Sequence changes in a minibinder designed against an HPr kinase/phosphorylase domain

The target was the HPr kinase/phosphorylase C-terminal domain-containing protein of a Gammaproteobacteria bacterium.

Target sequence: MTRNSLSESHHGILMNLSGYGVFITGKPGIGKSSLAIELLHHDYQLIADDVIDFELDNHSNVVGHCPDMLSGLLHSRELGLLSVPDLFGIEAWAKQFKLDHVIYLQKNSLQSSSIMPEPDVYTVCGKPFSVLKLDINNPASLHHRIMTWLAKQSSNNDTATDFCKRQQHQMALQ

Starting binder sequence: QELTEEEREYRRAYVLGKYGAAKVIRYNPGALDEFLDYLRRKGYSEDLIRVFLRAVEEYLEEVARQ

Backbone model:
């Protein structure tokens, strides 16, 4: 039991989205399994639906595992219990993946906005992860919003800072 | 907020029962014995197995009310 005491079980979905481990969470019934099905049809990979066991590896990375007894399973309220390898192919499922990003799905009818919203933090195995909160009432595709955000994270640049650099360069040429 | 070791163990049993095993057991009740055998082989205490079982029952009761 000692090694198992270091793991944390979380409710949500863990997927491999183009090499990034993305934990998608939110209230039960918010639409997580439907999003997983959509992403599977875009050839992304599922690790775990509903239950993910996270632990630290030898390099202090947080790694999410599908529980052994639940391997390859995806539950859809409308479609029942599904086998991802049977429906999407063996390569559509993986037993584990390193966690890189956290997304929280929510439903907000009225919300005070900020020009520069503070990032929320989600802690897994003692490691903090910045959270992207996505409103499911927004008509823009969750898939497209998630992939755009992942691309932004990869750039390591801030658009407002790049704008300032652009303006300073313009002034220097005058 | 970090969970203690004990809180992590209880949450793990609860999450596995309510969100994982119960959905399999709903479609095949015989799967319950497979989960119990698995938990015993992994060294889950009797208290943790009771947490798991209560979580399964909680899910199944919620489904029956709908």
């Amino acid at each position: 039991m000692t090694r198992n005491s270091l793991s944390e079980s979380h409710h949500g979905i863990l997927m491999n989205l183009s090499g990034y481990g993305v934990f998608i969470t939110g209230k039960p019934g918010i639409g997580k399994s439907s999003l997983a099905i959509e992403l599977l049809h875009h050839d992304y990979q599922l690790i775990a639906d509903d239950v993910i066991d996270f632990e630290l590896d030898n390099h202090s990375n947080v790694v999410g595992h599908c529980p052994d007894m639940l391997s390859g399973l995806l539950h859809s309220r409308e479609l029942g219990l599904l086998s991802v390898p049977d429906l999407f192919g063996i390569e559509a499922w993986a037993k584990q993946f390193k966690l890189d990003h956290v997304i929280y799905l929510q439903k907000n009818s009225l919300q005070s906005s900020s020009i520069m919203p503070e990032p929320d933090v989600y802690t897994v195995c003692g490691k903090p992860f910045s959270v992207l909160k996505l409103d499911i009432n927004n008509p823009a595709s969750l898939h497209h919003r998630i992939m755009t955000w992942l691309a932004k994270q990869s750039s390591n640049n801030d658009t407002a800072t790049d704008f300032c650099k652009r303006q300073q360069h313009q002034m220097a040429l005058q | 907020q970090e969970l203690t070791e004990e809180e992590r163990e209880y949450r793990r049993a609860y999450v596995l029962g309510k969100y994982g095993a119960a959905k399999v057991i709903r479609y095949n009740p015989g799967a319950l014995d497979e989960f119990l055998d698995y938990l015993r082989r992994k060294g889950y205490s009797e208290d943790l197995i009771r947490v798991f079982l209560r979580a399964v029952e909680e899910y199944l009761e919620e489904v029956a009310r709908q």

All structures and outcomes below were computed predictions of the interface, not laboratory measurements.

Round 1. Binder glutamate 9 to tyrosine, tyrosine 38 to phenylalanine and tyrosine 44 to isoleucine, versus the baseline (the best design so far, here the start): a large predicted binding advantage to the baseline. Glu9 had lacked a steady partner, Tyr38 had rested against target Asp68 and Met69, and Tyr44 against target Met1. The variant could not be placed reliably, leaving the cause unresolved.

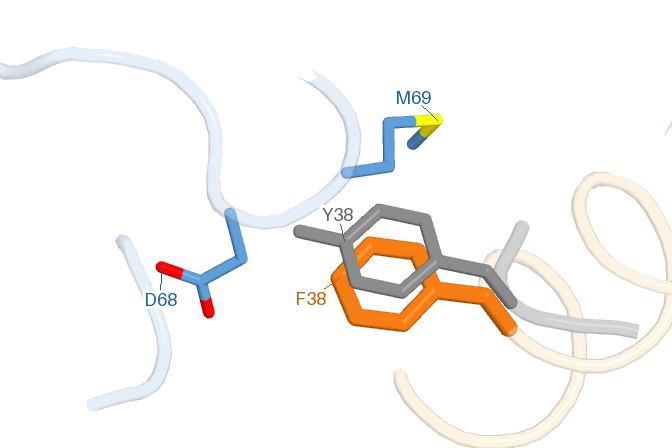
Tyrosine 38 to phenylalanine near target Asp68 and Met69, with the old side chain gray, the new one orange and target residues blue. Throughout, dashed lines are the polar contacts of just the one model drawn; the text counts only contacts that most of the models share.

Round 2. Arginine 12 to glutamine, leucine 16 to isoleucine and arginine 26 to methionine seemed to diminish predicted affinity. In the first helix, Arg12 had hydrogen-bonded to the target backbone at Asn4 and Ser7, Leu16 had met target Pro67 and Leu70, and Arg26 had grazed target His75. No dependable binding geometry emerged, and no single change could be blamed.

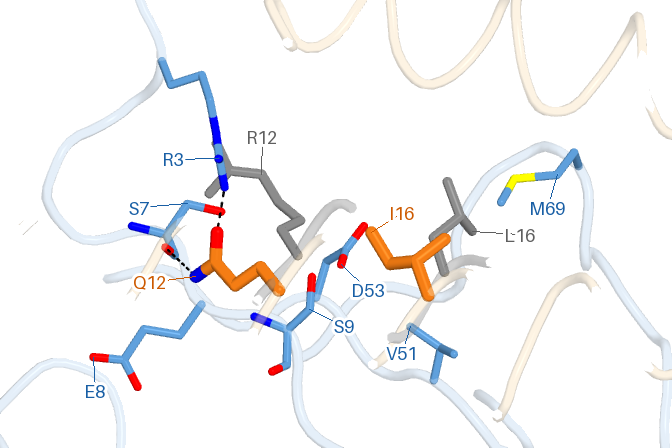
Arginine 12 to glutamine and leucine 16 to isoleucine, with target Ser7, Ser9, Val51 and Asp53.

Round 3. Relative to the baseline, alanine 21 to asparagine with tyrosine 44 to phenylalanine made a much poorer predicted binder. Ala21 had brushed target Leu70, and the loop residue Tyr44 had touched target Met1. A polar amide may have suited the leucine's surroundings badly, but the variant's placement was uncertain and the changes were not separated.

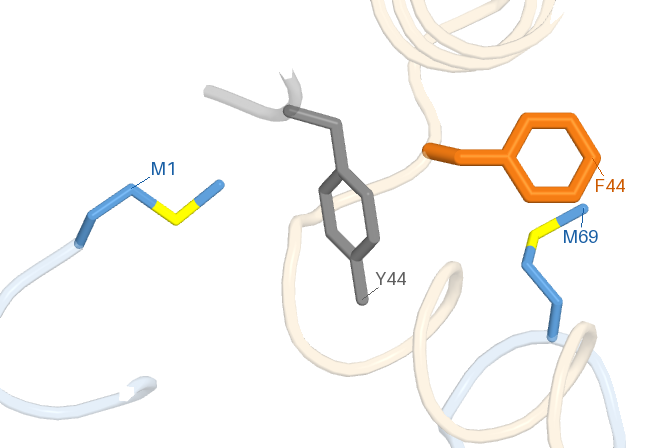
Tyrosine 44 to phenylalanine, overlaid on the earlier pose, with target Met1 and Met69.

Round 4. The variant with tyrosine 19 to asparagine and lysine 42 to tryptophan was predicted to bind far less strongly than the baseline. Tyr19 had lain against target His11 and Asp50, whereas Lys42 had only skimmed target Met1 and Asp68. Losing the ring was a plausible cause, although the paired changes and an unresolved pose left this open.

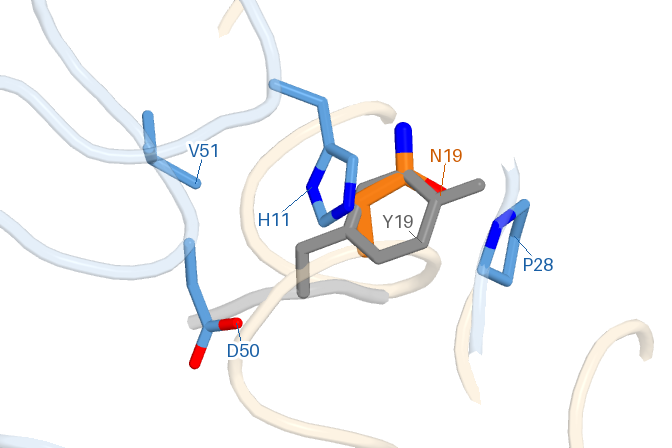
Tyrosine 19 to asparagine among target His11, Pro28, Asp50 and Val51.

Round 5. Valine 15 to leucine versus the baseline: a large predicted advantage to the variant, which became the baseline. Leu15 kept valine's contacts with target Ser9 and Val51 and also reached His10, suggesting that the longer hydrophobic side chain covered these strands better. Binder Arg12 exchanged its backbone hydrogen bonds for a salt bridge with target Asp53, and binder Glu5 left target Ser5.

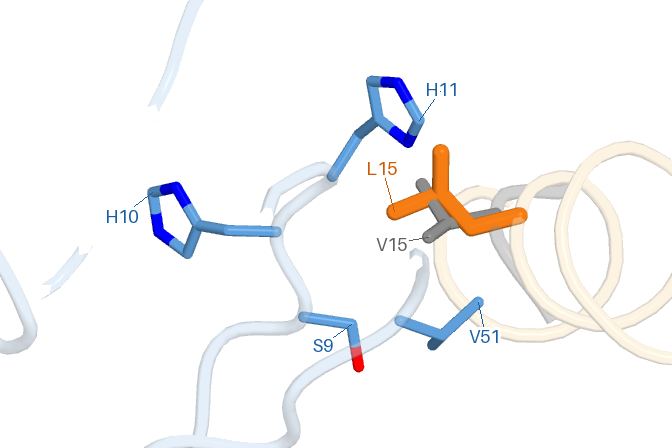
Valine 15 to leucine beside target Ser9, His10, His11 and Val51.

Round 6. Tyrosine 19 to lysine appeared to reduce modelled affinity sharply. The ring had covered target His11, Pro28 and Asp50, and the variant found no reliable position. Lysine could in principle pair with the aspartate, but a flexible charged chain was probably a poor substitute for a broad aromatic face.

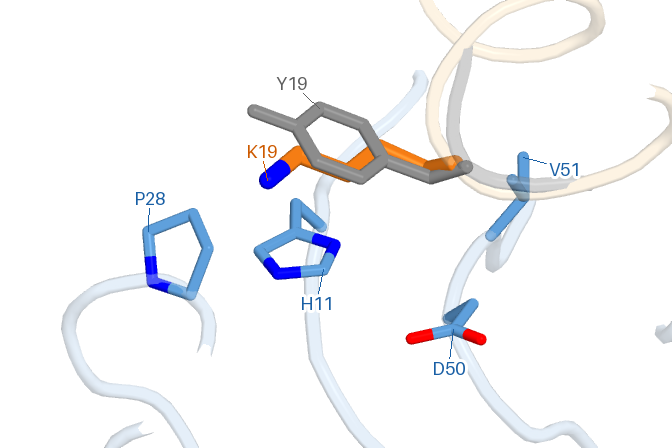
Tyrosine 19 to lysine, overlaid on the earlier pose, with target His11, Pro28, Asp50 and Val51.

Round 7. Relative to the baseline, alanine 21 to isoleucine gave a poorer predicted binder. Where alanine had just reached target Leu70, isoleucine pressed against both Met69 and Leu70, but binder Phe35 lost its contact with Leu70. The larger side chain may have crowded a patch that the second helix already served.

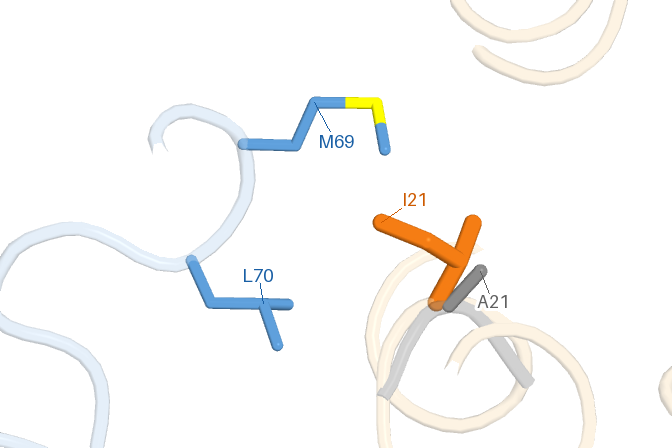
Isoleucine in place of alanine 21, beside target Met69 and Leu70.

Round 8. With tyrosine 27 to phenylalanine and tyrosine 59 to phenylalanine, the binder was expected to bind much less strongly than the baseline. Phe27 still touched target His75 but lost the hydrogen bond to it and the contacts with Gly80 and Leu81. Position 59 lost only a glancing contact with His75, so the Tyr27 hydroxyl was the likelier, though unproven, cause. Binder Phe35 also left target Leu70, and new contacts from binder Leu16 and Lys42 did not compensate.

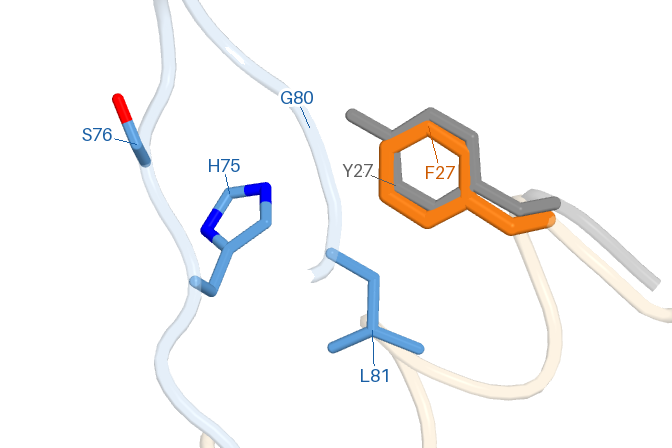
Tyrosine 27 to phenylalanine, with target His75, Ser76, Gly80 and Leu81.

Round 9. Arginine 11 to asparagine and arginine 12 to glutamine versus the baseline: a predicted advantage to the variant, and both changes were carried forward. Asn11 preserved the hydrogen bond to the backbone of target Ser9. Gln12 stayed against Ser9 but gave up the salt bridge with target Asp53. These contacts did not account for the gain.

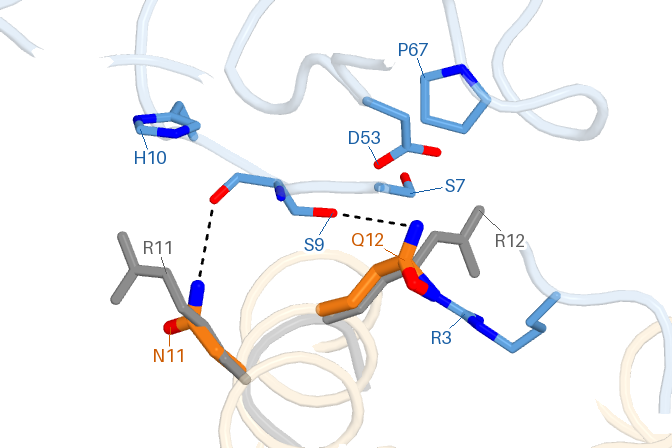
Arginine 11 to asparagine and arginine 12 to glutamine, near target Ser9, His10 and Asp53.

Round 10. Glutamate 5 to arginine, lysine 23 to arginine and phenylalanine 35 to arginine seemed to lower predicted affinity greatly. Glu5 had touched target Ser5, Lys23 had paired with target Asp50 and met His75, and Phe35 had covered target Met69 and Leu70. A charge on that nonpolar patch was a likely liability, but no trustworthy pose was available to apportion the loss.

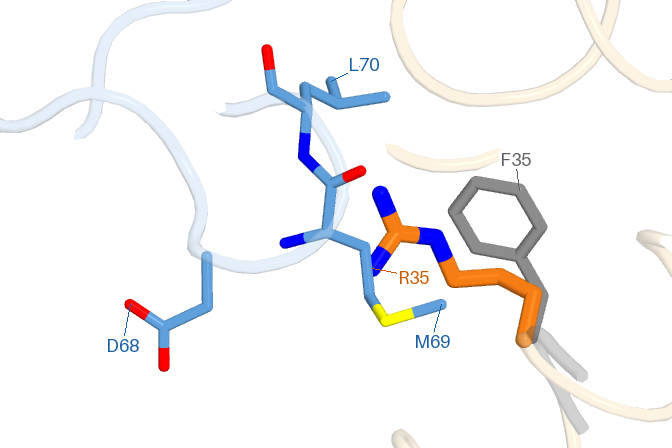
Phenylalanine 35 to arginine, overlaid on the earlier pose, with target Asp68, Met69 and Leu70.

Round 11. Relative to the baseline, glutamine 1 to serine, glutamine 12 to arginine and lysine 18 to tyrosine made a roughly equivalent predicted binder, and the baseline stood. Arg12 restored the salt bridge with target Asp53, while positions 1 and 18 stayed without steady partners. Added contacts from binder Leu16 to target Met69 and binder Lys23 to target Asp50 brought no net benefit.

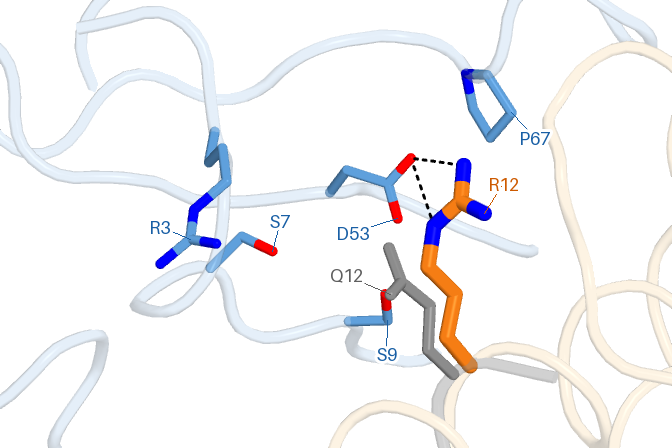
Glutamine 12 to arginine, with target Arg3, Ser7, Ser9, Asp53 and Pro67.

Round 12. The variant with glutamine 12 to arginine and isoleucine 25 to leucine was modelled as binding less strongly than the baseline. Arg12 formed the salt bridge with target Asp53 and hydrogen bonds to Ser7 and Ser9. Position 25 had no steady target contact in either form. However, binder Phe35 left target Leu70 and binder Tyr38 lost a hydrogen bond to target Asp68, so a shift of the second helix may have outweighed the gains.

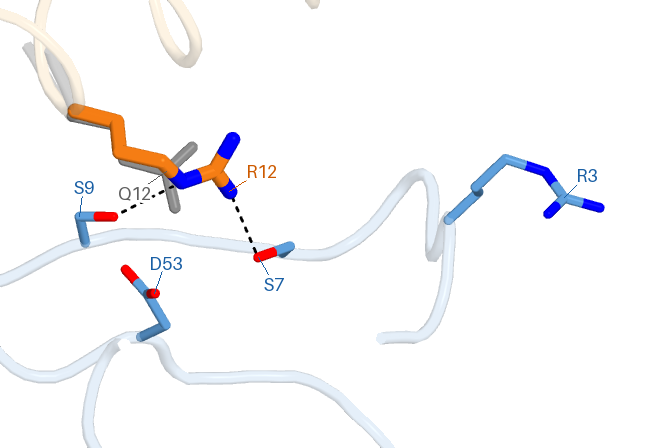
Glutamine 12 to arginine beside target Ser7, Ser9 and Asp53.

Round 13. Glutamine 1 to serine, glutamine 12 to arginine and lysine 42 to glutamate versus the baseline: a predicted advantage to the variant, which took over as baseline. Ser1 stayed free, while Arg12 touched target Asn4 and Ser9 and paired with Asp53. Position 42 moved from the fringe of target Met1 and Asp68 to that of Thr2 and Arg3. The first two changes had also featured in the tie of round 11, which suggested, without isolating it, a benefit from negative charge near target Arg3.

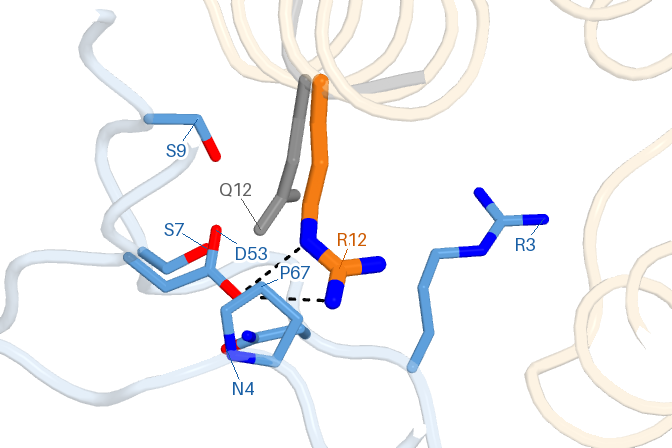
Glutamine 12 to arginine among target Asn4, Ser7, Ser9 and Asp53.

Round 14. Tyrosine 19 to isoleucine seemed to diminish computed affinity substantially. Ile19 retained the contacts with target His11 and Asp50 and even added Val51. Contacts alone therefore gave no explanation, although a branched aliphatic group may have matched this partly polar surface less well than a flat ring.

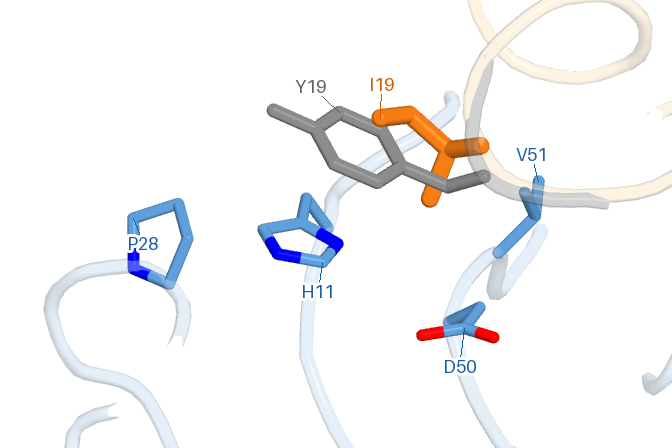
Tyrosine 19 to isoleucine, with target His11, Pro28, Asp50 and Val51.

Round 15. Relative to the baseline, glutamate 5 to histidine with leucine 16 to serine produced a far poorer predicted binder. His5 kept the contact with target Ser5, but Ser16 lost target Pro67 and only grazed Val51. Binder Asn11 lost its hydrogen bond to target Ser9, and binder Arg12 its packing against Ser9 and Asp53, although binder Arg8 gained a salt bridge with target Glu8. Removing leucine's bulk may have unsettled the first helix.

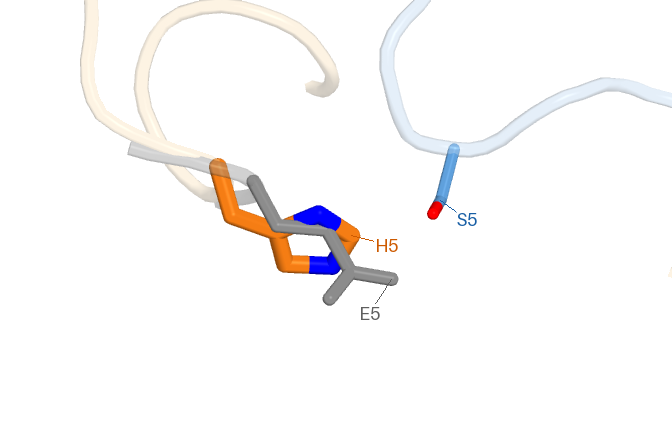
Glutamate 5 to histidine beside target Ser5.

Round 16. The tyrosine 19 to valine variant was predicted to bind less strongly than the baseline. Valine still met target His11 and Asp50, presumably over a smaller area than the ring. Why it lost less than isoleucine was not evident from the contacts.

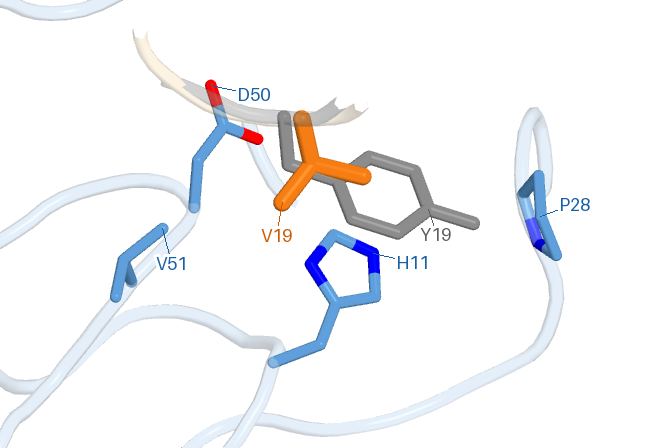
Valine in place of tyrosine 19, with target His11, Pro28, Asp50 and Val51.

Round 17. Glutamate 42 to isoleucine versus the baseline: a predicted advantage to the baseline. The light contacts with target Thr2 and Arg3 disappeared, and binder Glu5 left target Ser5, while binder Arg8 gained a hydrogen bond to the backbone of target Ser7. The loss was consistent with a useful attraction between Glu42 and target Arg3.

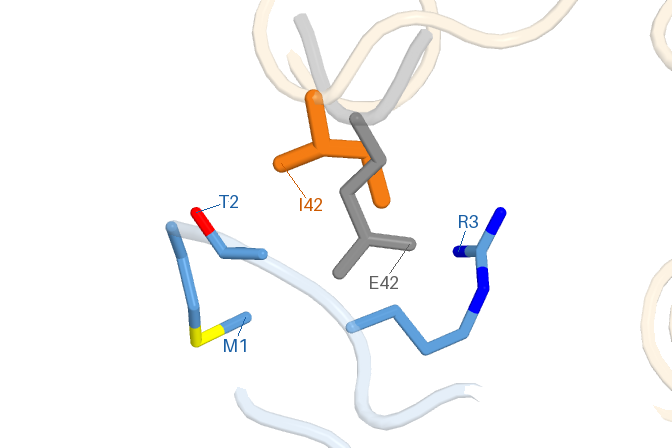
Glutamate 42 to isoleucine near target Met1, Thr2 and Arg3.

The best design was that of round 13, predicted to bind far better than the start and with a confidently modelled interface. It carried Ser1, Asn11, Leu15 and Glu42, with position 12 returned to arginine.

Final binder sequence: SELTEEEREYNRAYLLGKYGAAKVIRYNPGALDEFLDYLRREGYSEDLIRVFLRAVEEYLEEVARQ

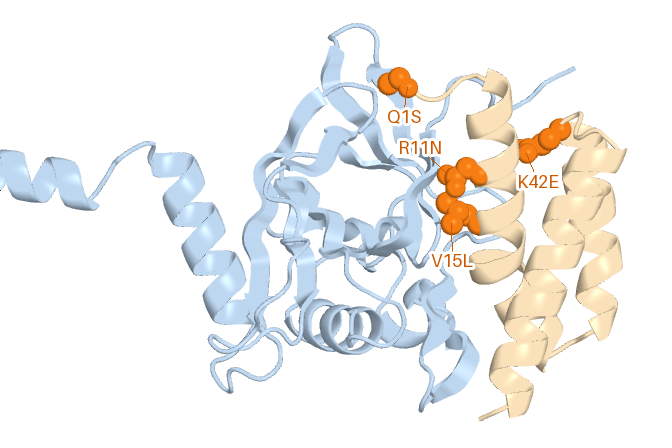
The final complex, with the target pale blue, the binder pale orange and side chains that differ from the start as orange spheres.

The predictions favored a first helix presenting leucine at 15 to target Ser9, His10 and Val51, and tyrosine at 19 to target His11 and Asp50. Evidence from combined changes also supported Leu16 against target Pro67 and Tyr27 hydrogen-bonded to target His75. Binder Asn11 bonded to the target's Ser9 backbone and binder Lys23 paired with target Asp50, whereas the salt bridge from binder Arg12 to target Asp53 was not consistently rewarded. On the second helix, the favored designs kept aromatic Phe35 and Tyr38 over the target's Asp68–Leu70 loop, and glutamate outperformed isoleucine at 42. The predictions argued against replacing Tyr19, enlarging Ala21, or gaining contacts at the expense of the one between binder Phe35 and target Leu70.